The target is a DUF1858 domain-containing protein from Azospirillum, possibly a single domain of it.

Target sequence: MPSSSDLVEDVLERWPSTIPVFLKHRMACPGCPMARFQTIAEVADDYGLATDALLDEFARAIAAEE

Starting minibinder sequence: SLSEMELLSFLLMLQKEVPKISDEDLTEVALRVVKASKGKSTFSKDMIKKVVFDYFKEEEPKLLDEAMKAADKVLAKFN

The two are predicted to dock like this:
Amino acid sequence: MPSSSDLVEDVLERWPSTIPVFLKHRMACPGCPMARFQTIAEVADDYGLATDALLDEFARAIAAEE
Amino acid sequence: SLSEMELLSFLLMLQKEVPKISDEDLTEVALRVVKASKGKSTFSKDMIKKVVFDYFKEEEPKLLDEAMKAADKVLAKFN
């Protein structure tokens, strides 16, 4: 399961079913090299989301695809 | 081919080019691309275009031509 310290790009690679969660929150930065190094905690903070709430959305999306 | 982050960027850019595309359209296209990749973490441009074509032809046929033109334009920005 994803954690707050996981990198965004690793979460997307390991659990592609999380893509709709990122789309919902408009979490994309085309051509932004620094976005490749953000953790889940950092991106949640940047978008004004509670990290635990975002992680819960990921867990639900992963479970729904199983 | 595109990474997962590039796929996200593609989908949001596609909607920017064709604002009539709904959030539900983007979600369904994303899920179909992921399913078609069969667990791979990279997505070919040809496969993305096929999914866009099949989805819009079936679910939003009036948007098909606009979606395909926008997809070609946006995909040209990726390697």

All structures and binding outcomes described here are computed, and none has been measured.

The first variant, M5I+L8M, alters the binder's first helix, where Met5 touches target Leu12 and Leu8 lies against target Leu12, Ile19, Phe22 and Leu23. The pair appears to boost predicted binding and becomes the baseline. Ile5 moves to target Met34 and Arg36, while Met8 keeps the leucine's partners and adds Ala28. Binder Glu4 and Ser9 gain hydrogen bonds to the target backbone at Glu13 and Ala28, respectively. Flexible methionine may fit this hydrophobic patch better, although either replacement could be responsible.

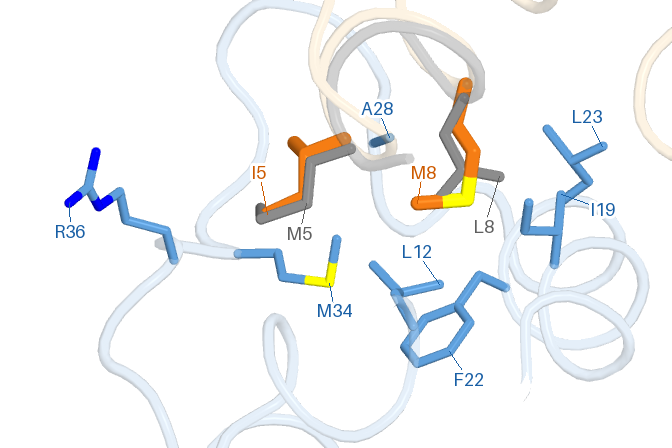
M5I+L8M near target Leu12, Ile19, Phe22, Leu23, Met34 and Arg36, with old side chains gray, new ones orange and target residues blue. In every panel, a dashed line is a polar contact in that particular model; only those that persist from model to model count as bonds in the text.

E4K+L11K places lysines at binder Glu4, which contacts target Leu12 and Glu13, and binder Leu11, which contacts target Leu23. The modelled complex shows severely impaired binding. No reliable pose emerges, so new contacts cannot be assigned. A charge beside the hydrophobic Leu23 is one possible cost.

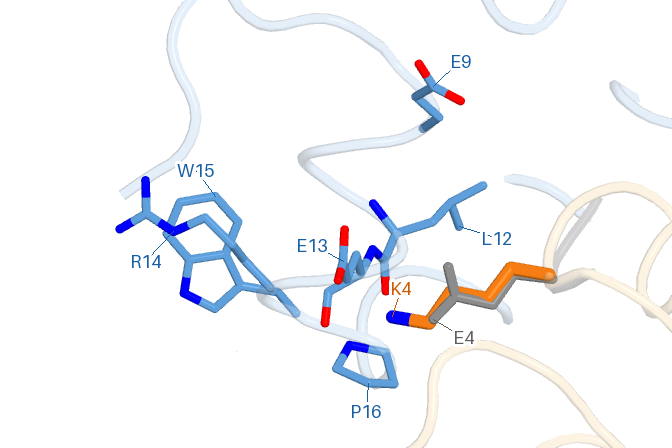
E4K, overlaid on the earlier design's pose, near target Glu9, Leu12 and Glu13.

M8W+L11V enlarges binder Met8, in the patch around target Phe22, and shortens binder Leu11, beside target Leu23. Predicted binding moves sharply downward from the baseline. The binder's placement is again uncertain. Tryptophan may be too bulky for the patch, and valine is less favorable in a helix than leucine.

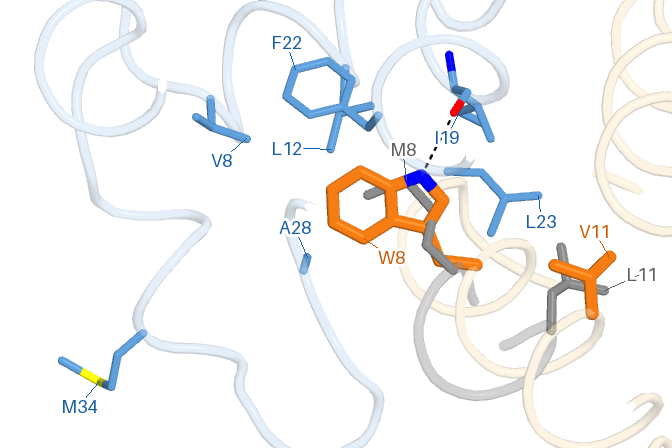
M8W+L11V near target Leu12, Ile19, Phe22 and Leu23.

L12I+M13S replaces binder Leu12, which meets target Leu23, Arg26, Ala28 and Cys29, and binder Met13, which rests on target Pro30. The computed result is a setback. Ile12 reaches only Leu23 and Pro30, Ser13 makes no lasting contact, and binder Ser9 loses its hydrogen bond. Earlier branching at one position and a shorter side chain at the other probably loosen the fit against this target loop.

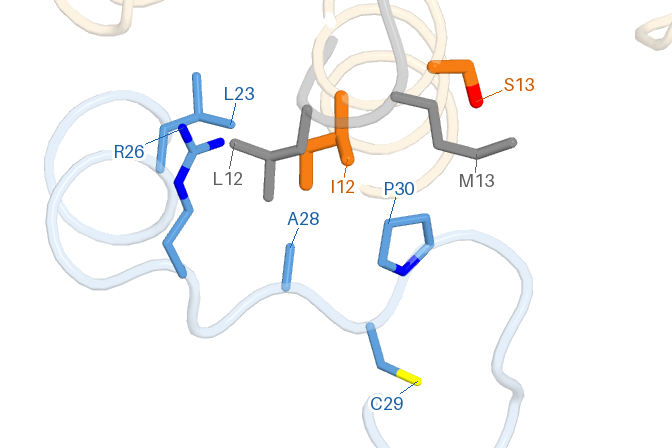
L12I+M13S near target Leu23, Arg26, Ala28, Cys29 and Pro30.

L26E+A30V alters the binder's second helix, where Leu26 grazes target Leu23 and Arg26, and Ala30 grazes target Ile19 and Leu23. The model's verdict is reduced binding. Glu26 forms a salt bridge with Arg26, and Val30 sits against Ile19, Pro20 and Leu23. However, the binder's first helix loses contacts with target Ala28 and Pro30, including the Ser9 hydrogen bond, suggesting that local gains come at a cost elsewhere.

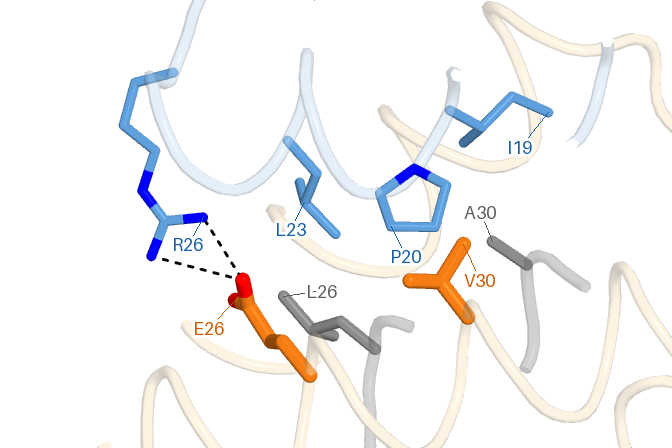
L26E+A30V near target Ile19, Pro20, Leu23 and Arg26.

I5K+M8F changes binder Ile5, next to target Met34 and Arg36, and binder Met8, in the hydrophobic patch. The pair appears to compromise predicted binding. The pose shifts: Lys5 retains only Arg36, and Phe8 trades target Leu12 and Ile19 for Cys29 and Pro30. Binder Glu4 gains a salt bridge to Arg36, but it and Ser9 lose their backbone hydrogen bonds. The rigid ring may displace the helix, and lysine beside arginine brings like charges together.

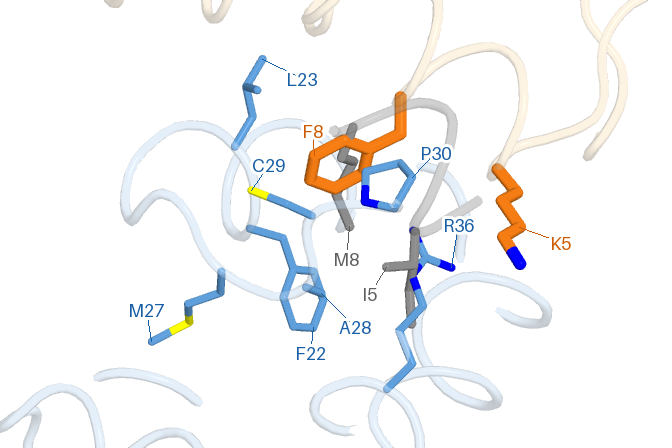
I5K+M8F near target Phe22, Leu23, Ala28, Pro30 and Arg36.

E4R+L12Q replaces binder Glu4, hydrogen-bonded to the backbone of target Glu13, and binder Leu12, lodged between target Leu23 and Cys29. The modelled complex shows greatly impaired binding, with no dependable pose. Loss of the hydrophobic leucine is a plausible cause, though this is also the second severe decline involving a positive charge at binder position 4.

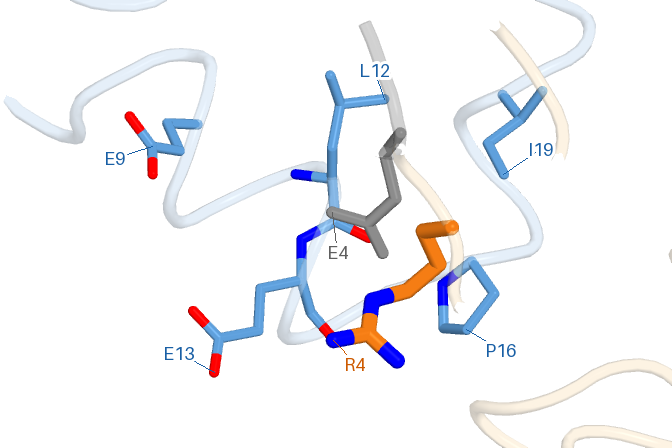
E4R near target Glu9, Leu12, Glu13 and Pro16.

L11Y+A30I enlarges binder Leu11, which contacts target Leu23, and binder Ala30, which only brushes Ile19 and Leu23. Predicted binding moves steeply downward, and the model cannot place the binder with confidence. Two larger side chains may crowd Leu23, although smaller and charged replacements of Leu11 also accompany large declines.

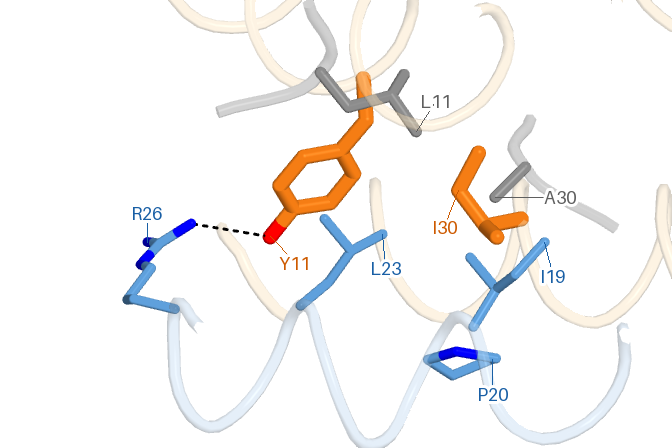
L11Y+A30I near target Ile19, Pro20, Leu23 and Arg26.

E4N+L12Y changes binder Glu4, beside target Leu12 and Glu13, and binder Leu12, beside target Leu23, Arg26, Ala28 and Cys29. In the model, this is a setback. Asn4 hydrogen-bonds to the target backbone at Leu12 and Glu13, and Tyr12 does so at Met27. Yet Tyr12 leaves Arg26 and Ala28, and binder Ser9 and Met13 lose their hold on the target loop. The new bonds apparently do not make up for that disturbance.

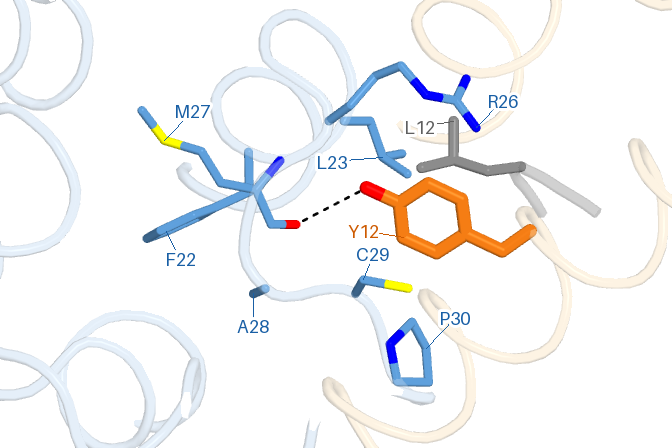
L12Y near target Leu23, Met27, Cys29 and Pro30.

E4Y+V52A pairs a replacement of binder Glu4, against target Leu12 and Glu13, with one of Val52, which lies in the binder's third helix without steady target contact. The verdict is greatly improved predicted binding, and this variant becomes the baseline. Tyr4 lies along target Glu9, Leu12 and Glu13, and both it and binder Ile5 form backbone hydrogen bonds with Glu9. Ala52 stays out of contact. The ring plausibly covers nonpolar surface while removing a negative charge near two glutamates, but an indirect effect of V52A cannot be excluded.

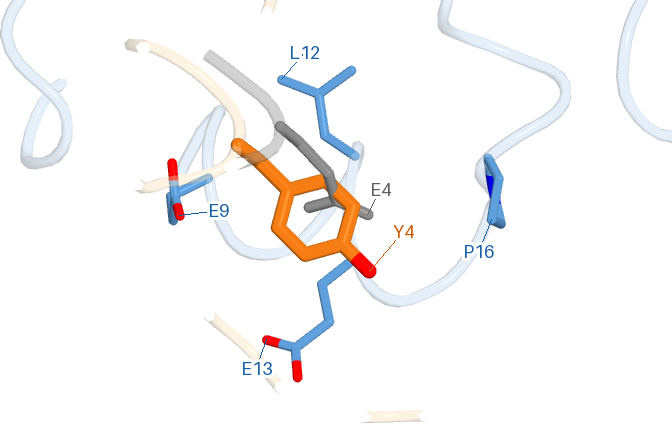
E4Y near target Glu9, Leu12, Glu13 and Pro16.

I5M+L12F replaces binder Ile5, now touching target Val8 and Arg36, and binder Leu12, now touching target Leu23 and Arg26. The combination appears to compromise predicted binding severely. Met5 adds target Leu12 and Ala35, whereas Phe12 keeps only Arg26. The ring may fit poorly beside Leu23, but the contacts do not explain so large a decline.

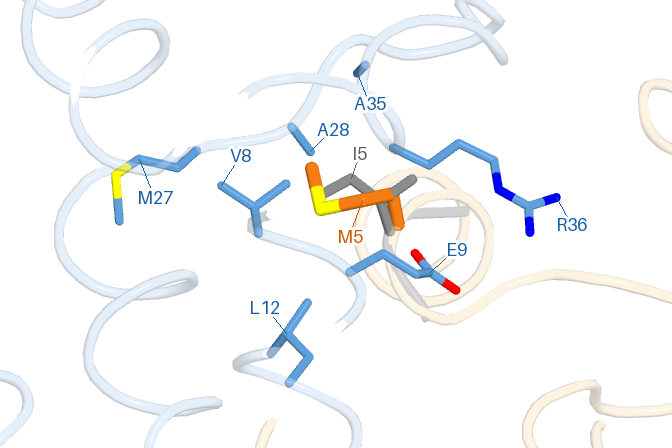
I5M near target Val8, Leu12, Ala35 and Arg36.

I5G+F78Y removes the binder side chain that meets target Val8 and Arg36, and alters binder Phe78, which has no stable target contact. The computed complex shows impaired binding. Gly5 keeps the backbone hydrogen bond to target Glu9 but loses both other contacts, and Tyr78 remains unengaged. Lost packing and glycine's tendency to destabilize helices are likely contributors.

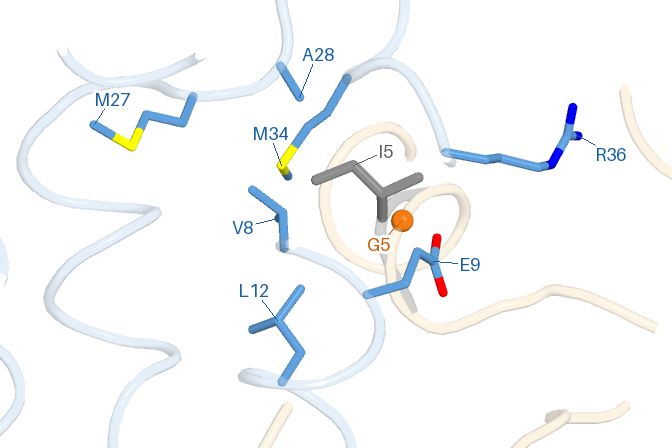
I5G near target Val8, Glu9 and Arg36.

Y4P+L12K replaces binder Tyr4, along target Glu9, Leu12 and Glu13, and binder Leu12, against target Leu23 and Arg26. Predicted binding moves downward from the baseline. In a shifted pose, Pro4 touches target Leu12 and Ile19, Lys12 touches only Pro30, and both hydrogen bonds to Glu9 disappear. Proline lacks the ring's reach and a backbone hydrogen-bond donor, while Arg26 may repel lysine.

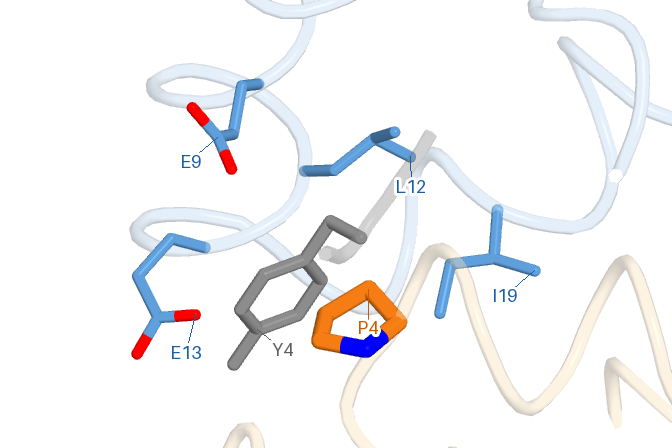
Y4P near target Glu9, Leu12, Glu13 and Ile19.

L12V+L26Y shortens binder Leu12, beside target Leu23 and Arg26, and enlarges binder Leu26, which skims Leu23. The prediction amounts to a setback. Val12 contacts Arg26 and Ala28 but not Leu23, and Tyr26 still only skims the target. Binder Gln15 also loses its hydrogen bond to Arg26. Valine seems too short to stand in for leucine.

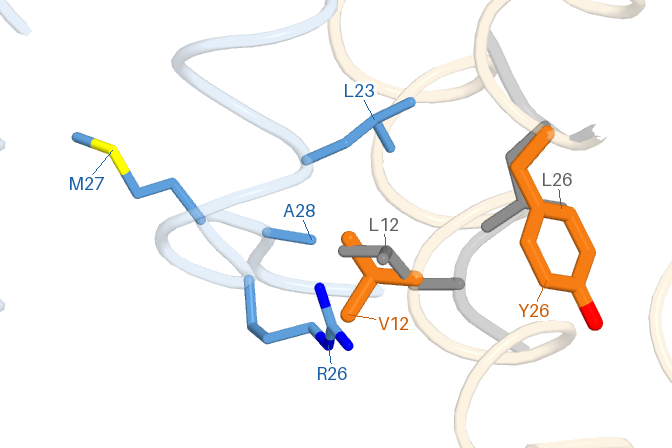
L12V+L26Y near target Leu23, Arg26 and Ala28.

S3N+T27S changes binder Ser3, a loop residue in faint contact with target Glu9 and Arg36, and binder Thr27, against target Pro20. The computed verdict is improved binding, and both replacements enter the baseline. Asn3 grazes Arg36 and Ser27 stays on Pro20. The hydrogen bonds to Glu9 are lost, but binder Tyr4, Met8 and Leu12 gain target Ile19, Phe22 and Ala28, respectively. The binder may settle more closely onto the hydrophobic surface, though the replaced residues' own contacts explain little.

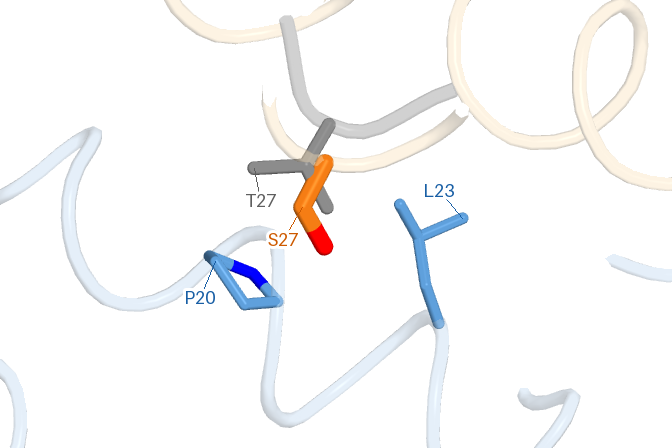
T27S near target Pro20 and Leu23.

N3A+L12E replaces binder Asn3, at the edge of target Arg36, and binder Leu12, against target Leu23, Arg26, Ala28 and Cys29. The pair appears to weaken predicted binding. Ala3 touches Arg36, and the hydrogen bonds to target Glu9 return. Glu12 bonds to the target backbone at Met27 and Ala28 but leaves Leu23 and forms no salt bridge with Arg26. Polar contacts again seem a poor exchange for leucine's fit.

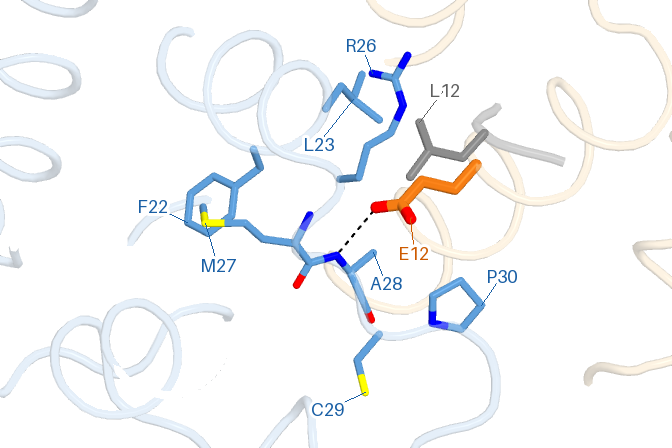
L12E near target Leu23, Arg26, Met27, Ala28 and Pro30.

S9N+D23E lengthens binder Ser9, hydrogen-bonded to the backbone of target Ala28, and binder Asp23, salt-bridged to target Arg26. The modelled complex shows impaired binding. Asn9 bonds to the Cys29 backbone instead, and Glu23 loses the salt bridge, merely brushing target Lys24. Since the charge is preserved, side-chain length probably matters at one or both positions.

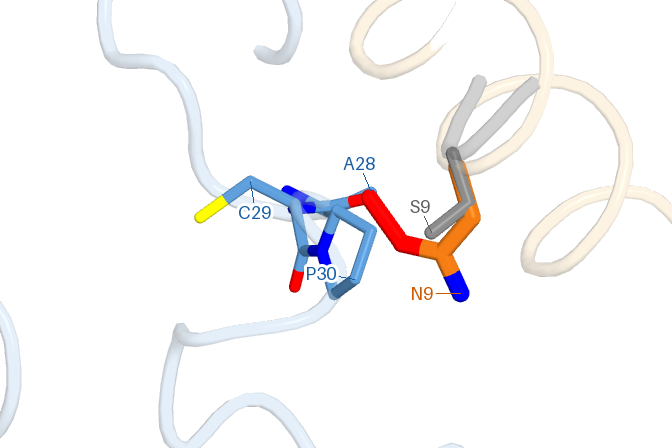
S9N near target Ala28, Cys29 and Pro30.

D23V+L31I replaces binder Asp23, the partner of target Arg26, and binder Leu31, in light contact with target Pro16, Ser17, Ile19 and Pro20. Predicted binding moves downward. Val23 rests against target Leu23, and Ile31 grazes only Pro20. Loss of the salt bridge, shared with the preceding variant, is a likely contributor.

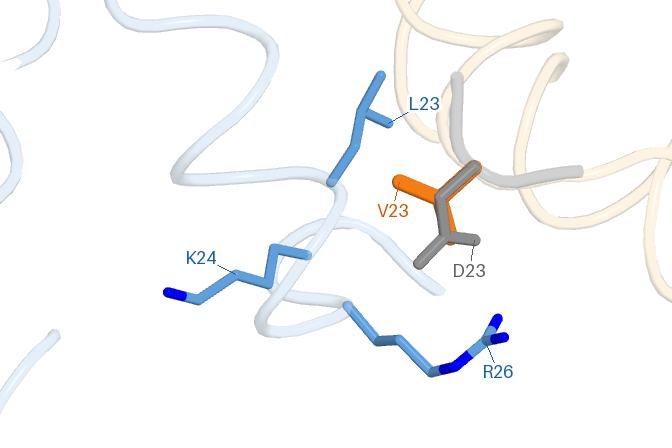
D23V near target Leu23, Lys24 and Arg26.

The best design overall carries S3N+E4Y+M5I+L8M+T27S+V52A. It has a confidently modelled interface and far better predicted binding than the starting design.

Final sequence: SLNYIELMSFLLMLQKEVPKISDEDLSEVALRVVKASKGKSTFSKDMIKKVAFDYFKEEEPKLLDEAMKAADKVLAKFN

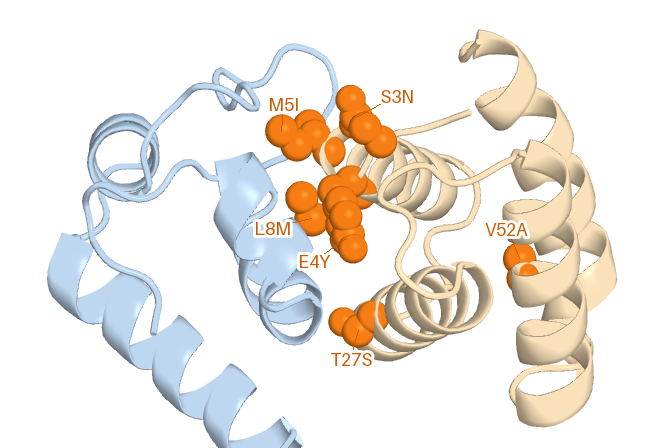
The final complex, with the target pale blue, the binder pale orange and side chains that differ from the start as orange spheres.

Because replacements come in pairs, preferences at single positions remain inferences. The predictions favor a binder whose first helix covers the hydrophobic surface formed by target Leu12, Ile19, Phe22 and Leu23. On that helix they favor tyrosine at position 4, isoleucine at 5 toward target Met34 and Arg36, flexible methionine at 8, and leucine at 11 and 12. Every variant that replaces either leucine fares worse. Binder Ser9 and Met13 hold the target loop at Ala28 and Pro30. On the second helix, the predictions favor a short acidic residue at 23 for target Arg26, small residues at 27 and 30 against target Pro20 and Ile19, and the unchanged Val34 against target Pro16.

The predictions disfavor positive charge or proline at binder position 4, lysine, methionine or glycine at 5, aromatic rings at 8 or 12, polar residues at 12, and added bulk at 30. New hydrogen bonds and salt bridges bring no predicted benefit in variants that disturb the existing hydrophobic fit.